The target is the phage head-tail adaptor from Pseudomonadota.

Target sequence: MTVFAAAMDRIYANPSMAVAAVWISAATSAERPIRVIRRAPDRITEFGAGRFVSDTMMVDVRLSDLPDPRPGDLIVIGSDSFTIQGEPLRDRERLIWTLDLRPS

Starting minibinder sequence: QEYSEDFKELKEFLKGAEIDALEALAEVVEEFSGKELSEEDERQLRVLRSIIIYILARRGDKRAIKIIERLIRNNQ

Predicted complex (target, then binder):
Amino acid sequence: MTVFAAAMDRIYANPSMAVAAVWISAATSAERPIRVIRRAPDRITEFGAGRFVSDTMMVDVRLSDLPDPRPGDLIVIGSDSFTIQGEPLRDRERLIWTLDLRPS
Amino acid sequence: QEYSEDFKELKEFLKGAEIDALEALAEVVEEFSGKELSEEDERQLRVLRSIIIYILARRGDKRAIKIIERLIRNNQ
């Protein structure tokens, strides 16, 4: 285990930073519990009428937690269901997938 | 320095993290500091230490400063 991998394990174990989710394969219907870190909504200014509505978001998940996410797979967070849109992006250290999520 | 951009998003996220999470990361640094490491792990350790110290210094409260002092004292 590398130093960065150990650091990521500690971060994702912290409930104030990561939340529980379930990944569901569109191809196989297999389910896997995972932990994800949400990014801040990037669409707050789009709605300048004082009503917060952001149905898209980006999440990060460890490669060790989810080896092969694909476009069209589902991510369930609490009662909310999302679909991975586009190709997941891998970081340069190959530790993290960044997933672009659209509400299902 | 060249790798600071590789963790830019994590660094920005950690600026808002609970102090307990930052202390847990400091414990990772301390655990690896006493080990024989590859050159790459030694480099990763230096990067991680720098990020944690940077974030704790921006907090500036007493607990953050104590964690920084511990990291500096234990640096081999």

All structures and binding effects here are computed predictions that would need experiments to confirm them.

## Mutant 1

The binder receives F7Y, F13L and V47L. In the parent, the starting design, F7 and V47 touch target F4, while F13 rests against target M17 and I37. Would the complex be more or less stable?

It is predicted to be about equally stable, so the parent stays. Binder Y7 has no lasting contact, L47 still meets target F4, and L13 adds target M8 to the old partners. Small gains and losses in packing may cancel.

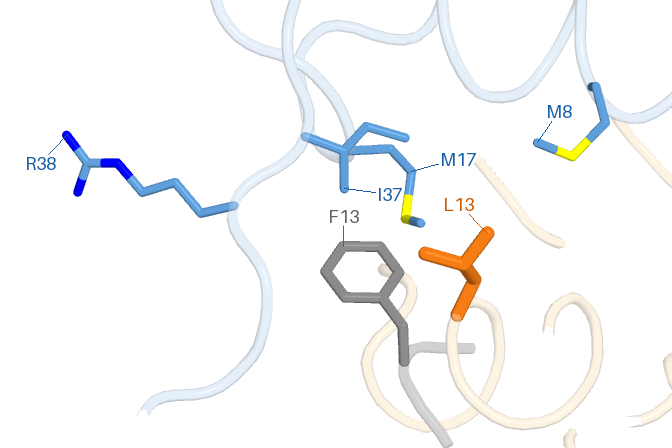
F13L beside target M8, M17, I37 and R38, with the old side chain gray, the new one orange and target residues blue. The close-ups each come from a single predicted structure, whose polar contacts are dashed; some don't hold up in repeat predictions, and the text doesn't count them.

## Mutant 2

Binder A21 touches target M17, and L25 lies against target A7 and I11. With A21V and L25H, is binding increased, decreased or unchanged?

Predicted binding is greatly decreased, and the parent stays. No reliable bound arrangement emerges. Polar histidine may suit this hydrophobic patch poorly, though its effect cannot be separated from valine's.

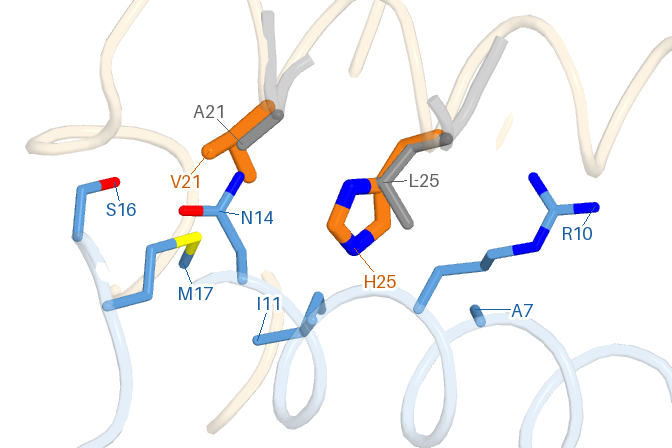
L25H and A21V overlaid on the parent's pose, near target A7, I11 and M17.

## Mutant 3

Binder D6 sits near the like-charged target E93, A21 touches target M17, and V28 meets target A6 and R10. Binder Q44 hydrogen-bonds to the backbone of target V3 and F4. Do D6Q, A21N, V28Y and Q44S improve, impair or maintain binding?

They are expected to impair it severely and are dropped. The binder's placement is uncertain, but serine may be too short to reach the backbone that glutamine holds.

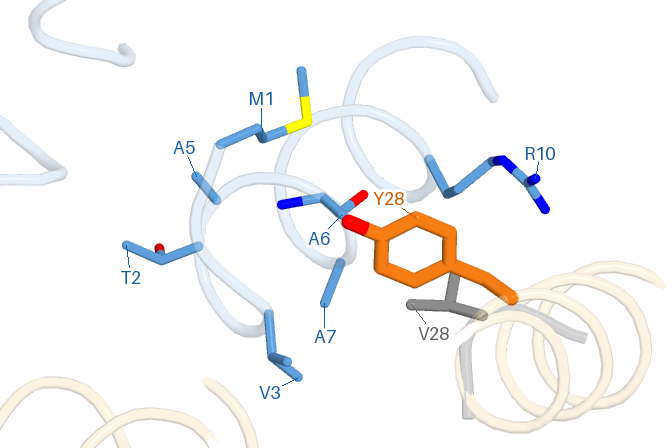
V28Y overlaid on the parent's pose, near target V3, A6, A7 and R10.

## Mutant 4

Binder E9 forms a salt bridge with target R39, and E18 grazes target S16. Binder L25 and L48 both touch target A7. Would E9Q, E18K, L25F and L48R make the complex more or less stable?

It is modelled as far less stable, and the parent remains. With no dependable structure, one can only suspect the cost of losing a salt bridge and putting arginine into nonpolar packing.

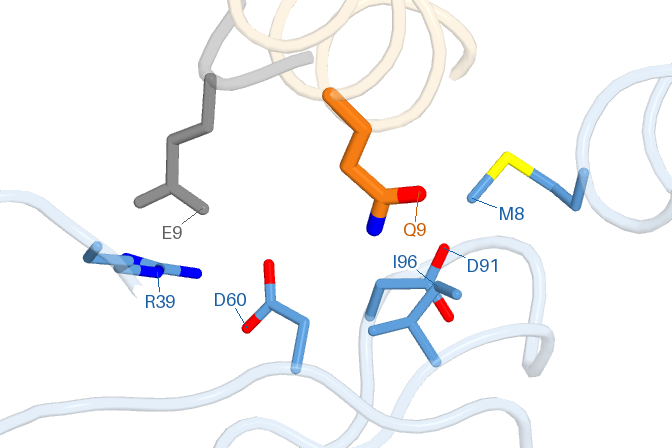
E9Q overlaid on the parent's pose, near target R39, D60 and D91.

## Mutant 5

F7L, E9S, E18L and L25W replace binder residues that meet, respectively, target F4, R39, S16 (faintly) and the A7 and I11 patch. How would you classify the effect on binding?

Computed binding is sharply decreased, so none is kept. The new contacts are unresolved, though tryptophan may be too bulky for the space leucine fills.

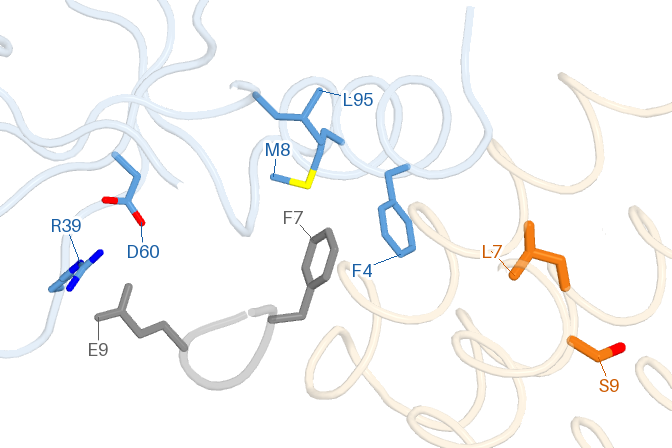
E9S and F7L overlaid on the parent's pose, near target F4, M8 and R39.

## Mutant 6

Binder F7 touches target F4, while binder E9 and E31 pair with target R39 and R10. Are F7V, E9Q and E31R likely to improve, impair or maintain binding?

They are predicted to impair it, and the parent stands. No trustworthy pose is found. Neither salt bridge can survive these substitutions, and binder R31 may repel target R10.

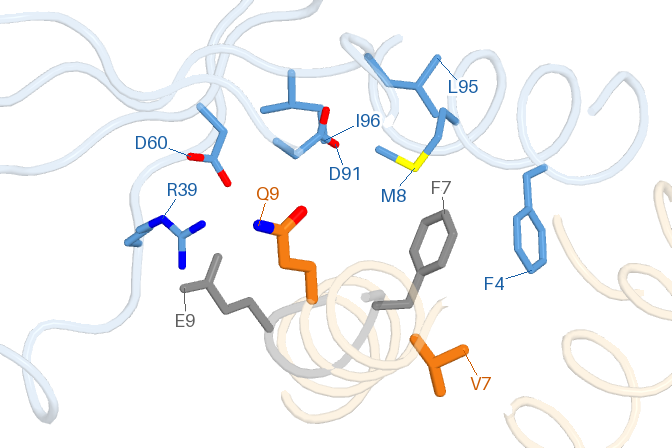
E9Q and F7V with target F4, M8, R39 and D60.

## Mutant 7

Binder F7 meets target F4, V28 lies against target A6 and R10, and Q44 holds the target backbone at V3 and F4. With F7M, V28R and Q44W, would the complex be more or less stable?

The prediction is far less stable, and the mutant is set aside. Its placement is unclear, but arginine beside target R10 and the loss of glutamine's amide are plausible costs.

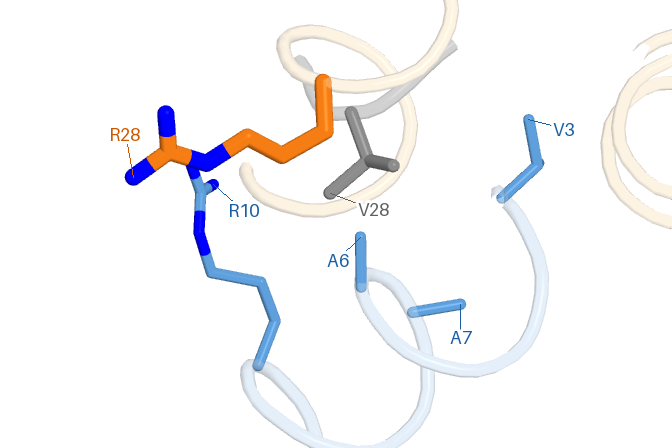
V28R overlaid on the parent's pose, near target V3, A6, A7 and R10.

## Mutant 8

E9Y replaces the binder's partner for target R39, and V28R replaces the valine against target A6 and R10. Is binding increased, decreased or unchanged?

Modelled binding is greatly decreased, leaving the parent in place. No convincing complex forms in the prediction. The pair may exchange a charge attraction for a repulsion, though neither substitution is tested alone.

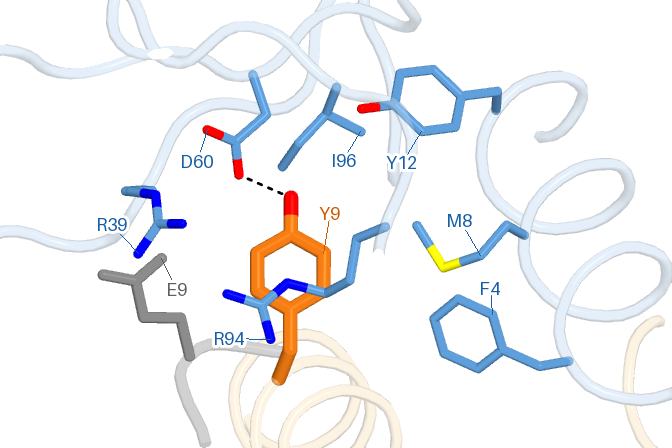
E9Y with target M8, Y12, R39 and D60.

## Mutant 9

Binder A21 touches target M17, A24 grazes target R10, D41 bonds to the backbone of target V3, and L48 meets target A7. Would A21F, A24L, D41V and L48M improve, impair or maintain binding?

They are expected to impair it heavily and are discarded. The contacts cannot be read reliably. Larger residues may crowd the binder's second helix, and valine's side chain cannot hydrogen-bond.

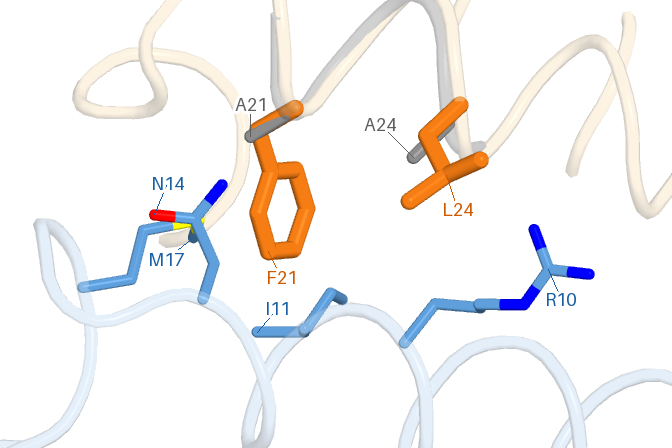
A21F and A24L overlaid on the parent's pose, near target R10, I11, N14 and M17.

## Mutant 10

Binder E9 pairs with target R39, while binder F32, D41 and L48 together cover target V3, A6 and A7. Would E9N, F32L, D41S and L48W leave the complex more or less stable?

It is computed to be far less stable, so the parent carries on. The pose is unsettled, but resizing several side chains around the target's first helix may spoil the fit.

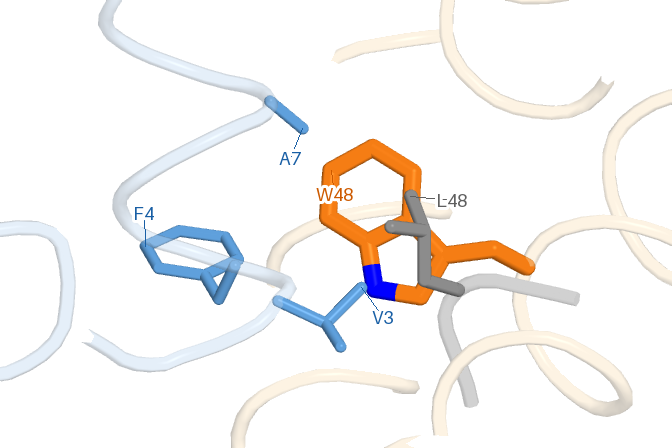
L48W with target V3, F4 and A7.

## Mutant 11

Binder E18, in a loop, only brushes target S16, and A24, in the second helix, only brushes target R10. Do E18D and A24S leave binding increased, decreased or unchanged?

Predicted binding is greatly increased, and this mutant becomes the parent. Binder D18 hydrogen-bonds to target S16, and S24 bonds to target R10 through both side chain and backbone. Binder F7 also gains target M8, E93 and L95, although E31 loses its salt bridge and A21 loosens from target M17. Short polar side chains probably turn glancing contacts into specific ones, but the credit cannot be divided.

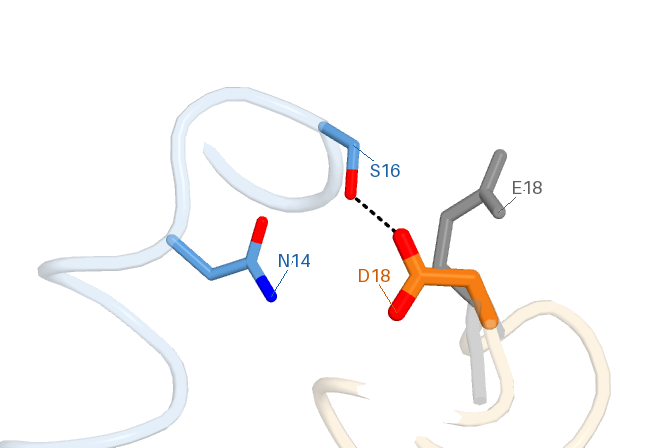
E18D with target N14 and S16.

## Mutant 12

Binder Q1 has no lasting contact, F7 rests on target F4, M8, E93 and L95, and A21 grazes target N14 and M17. Do Q1S, F7G and A21L improve, impair or maintain binding?

They are predicted to impair it and are not kept. Binder L21 meets target R10, I11, N14 and M17, but G7 holds nothing steadily and F13 loses target D60 and I96. The lost packing may outweigh the gain in this parent.

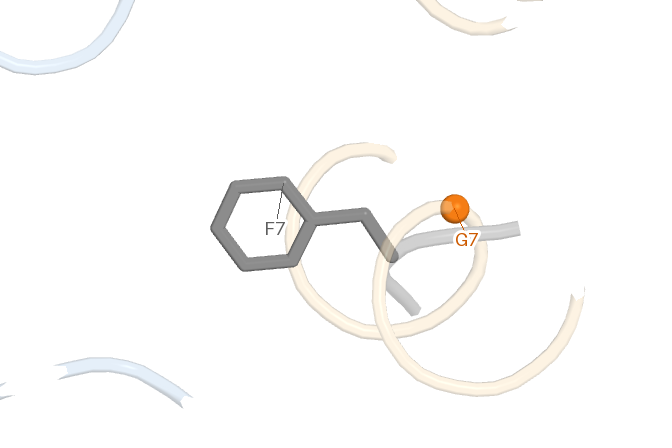
F7G with the old binder overlaid on the new pose and no target residue near enough to draw.

## Mutant 13

Binder E5 has no steady partner, F7 contacts target F4, M8, E93 and L95, and A21 skims target N14 and M17. Would E5A, F7L and A21P make the complex more or less stable?

It is modelled as far less stable, and the parent stays. There is no reliable pose to inspect, but proline, lacking a backbone NH, may distort the binder's second helix.

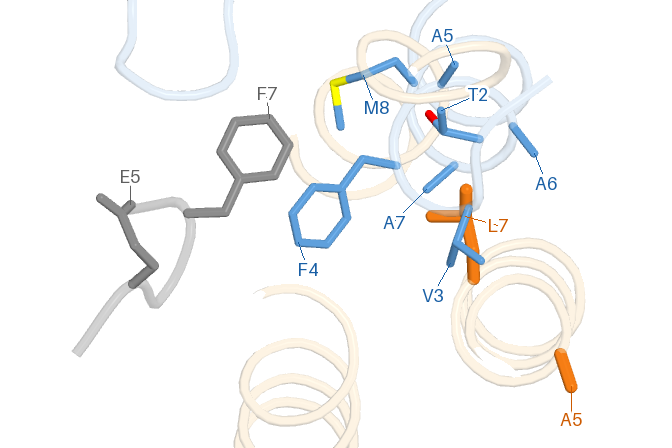
F7L and E5A overlaid on the parent's pose, near target V3, F4 and M8.

## Mutant 14

Binder D6 has no steady contact, L10 grazes target M8 and I11, and A21 grazes target N14 and M17. Binder F13 sits among target M8, I11, I37, D60 and I96. How would you classify the effect of D6G, L10I, F13Y and A21L on binding?

Computed binding is increased, giving a new parent. Binder Y13 keeps the ring's contacts, adds target M17 and hydrogen-bonds to target Y12 and D60. Binder I10 settles against target M8 and I11, and L21 against target R10, N14 and M17. Tyrosine seems suited to a hydrophobic pocket with polar partners, though the closer packing nearby may matter as much.

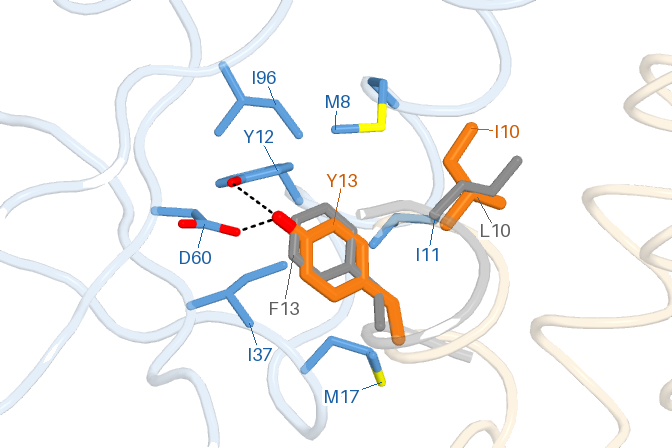
F13Y and L10I with target M8, I11, Y12, I37 and D60.

## Mutant 15

Binder E9 pairs with target R39, touches target I96 and lies near the like-charged target D91. Binder G16 skims target M17. Would E9R and G16V improve, impair or maintain binding?

They are expected to roughly maintain it, so the parent is retained. Binder R9 lies against target M8 and I96 and pairs with target D60, but is close to the positive target R39. Binder V16 meets target M17. This mixed-charge patch may offer either charge both attraction and repulsion.

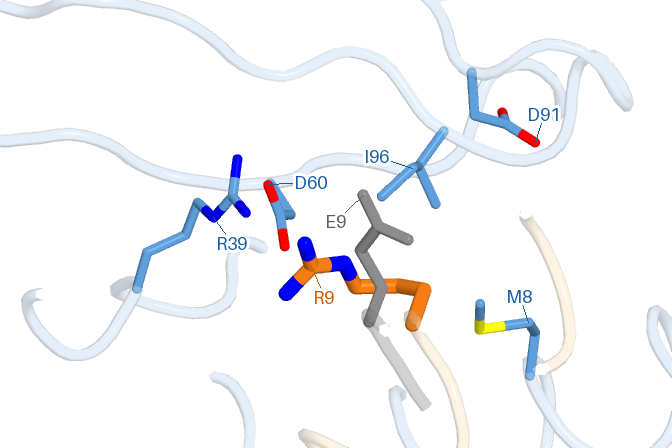
E9R with target M8, R39, D60, D91 and I96.

## Mutant 16

Binder F7 now rests only on target F4, E9 pairs with target R39, and D41 bonds to the backbone of target V3. With F7G, E9R and D41N, would the complex be more or less stable?

It is predicted to be more stable, and the mutant becomes the parent. Binder N41 keeps the backbone bond and adds target T2. Binder R9 meets target M8 and I96, still near target R39, while G7 only grazes target F4 and E93. Binder E5 newly reaches target D91, despite their like charges, and bonds to the backbone of target R92. Removing the ring may let the first helix approach this target loop, but F7G also appears in mutant 12, so any benefit probably depends on context.

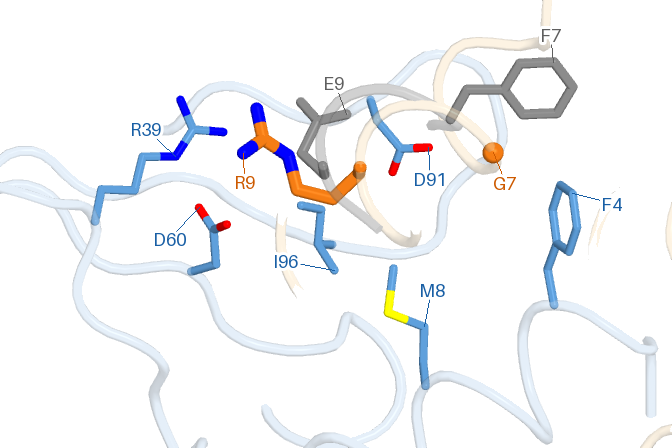
E9R and F7G with target F4, M8, R39 and I96.

## Mutant 17

The backbone of binder G6 bonds to target E93. Binder N41 and Q44 hold the target backbone around V3 and F4, and L48 touches target V3 and A7. With G6Y, N41A, Q44H and L48I, is binding increased, decreased or unchanged?

Predicted binding is greatly decreased, and the parent stays. Binder Y6 meets target F4 and L95, H44 and I48 touch target V3 and F4, and A41 hardly reaches target V3. The hydrogen bonds from binder positions 41 and 44 vanish, as do those to target E93. New packing and salt bridges elsewhere apparently fail to replace them.

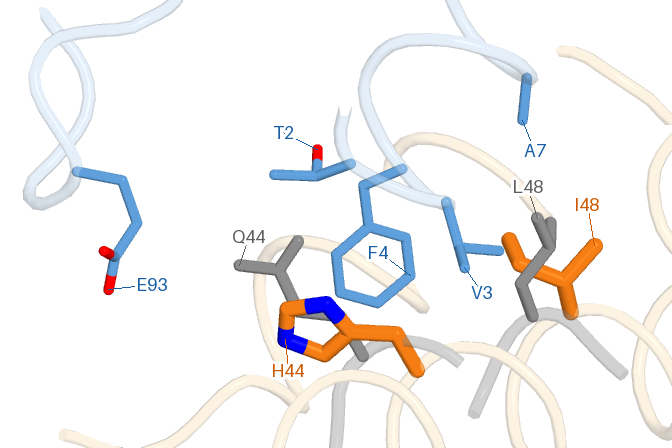
Q44H and L48I with target T2, V3, F4, A7 and E93.

## What the predictions favor

The best design is mutant 16, predicted to bind far better than the start. It carries D6G, F7G, E9R, L10I, F13Y, E18D, A21L, A24S and D41N.

Final sequence: QEYSEGGKRIKEYLKGADIDLLESLAEVVEEFSGKELSEENERQLRVLRSIIIYILARRGDKRAIKIIERLIRNNQ

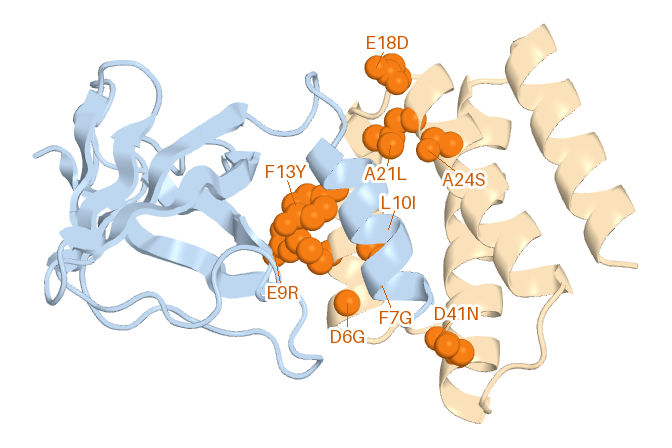
The final complex, with the target pale blue, the binder pale orange and side chains that differ from the start as orange spheres.

Because substitutions always come in groups, preferences at single positions are inferences. The predictions favor a hydrophobic face along target V3 to I11, supplied by binder I10, L14, L21, L25, V28, F32, L45, V47 and L48.

Around that face, they favor well-placed polar groups: binder Y13 for target Y12 and D60, small S24 and acidic E27 for target R10, and the amides N41 and Q44 for the target backbone at V3 and F4. Binder D18 arrives with a large predicted gain, though its bond to target S16 is not evident in the final complex. Glycines at binder positions 6 and 7 may help the neighboring residues reach the target loop at D91 to E93, and position 9 accepts glutamate or arginine.

The predictions argue against arginine near target R10, histidine or larger rings at binder position 25, proline at 21, replacing leucine at 48, and giving up the hydrogen bonds that positions 41 and 44 make to the target backbone.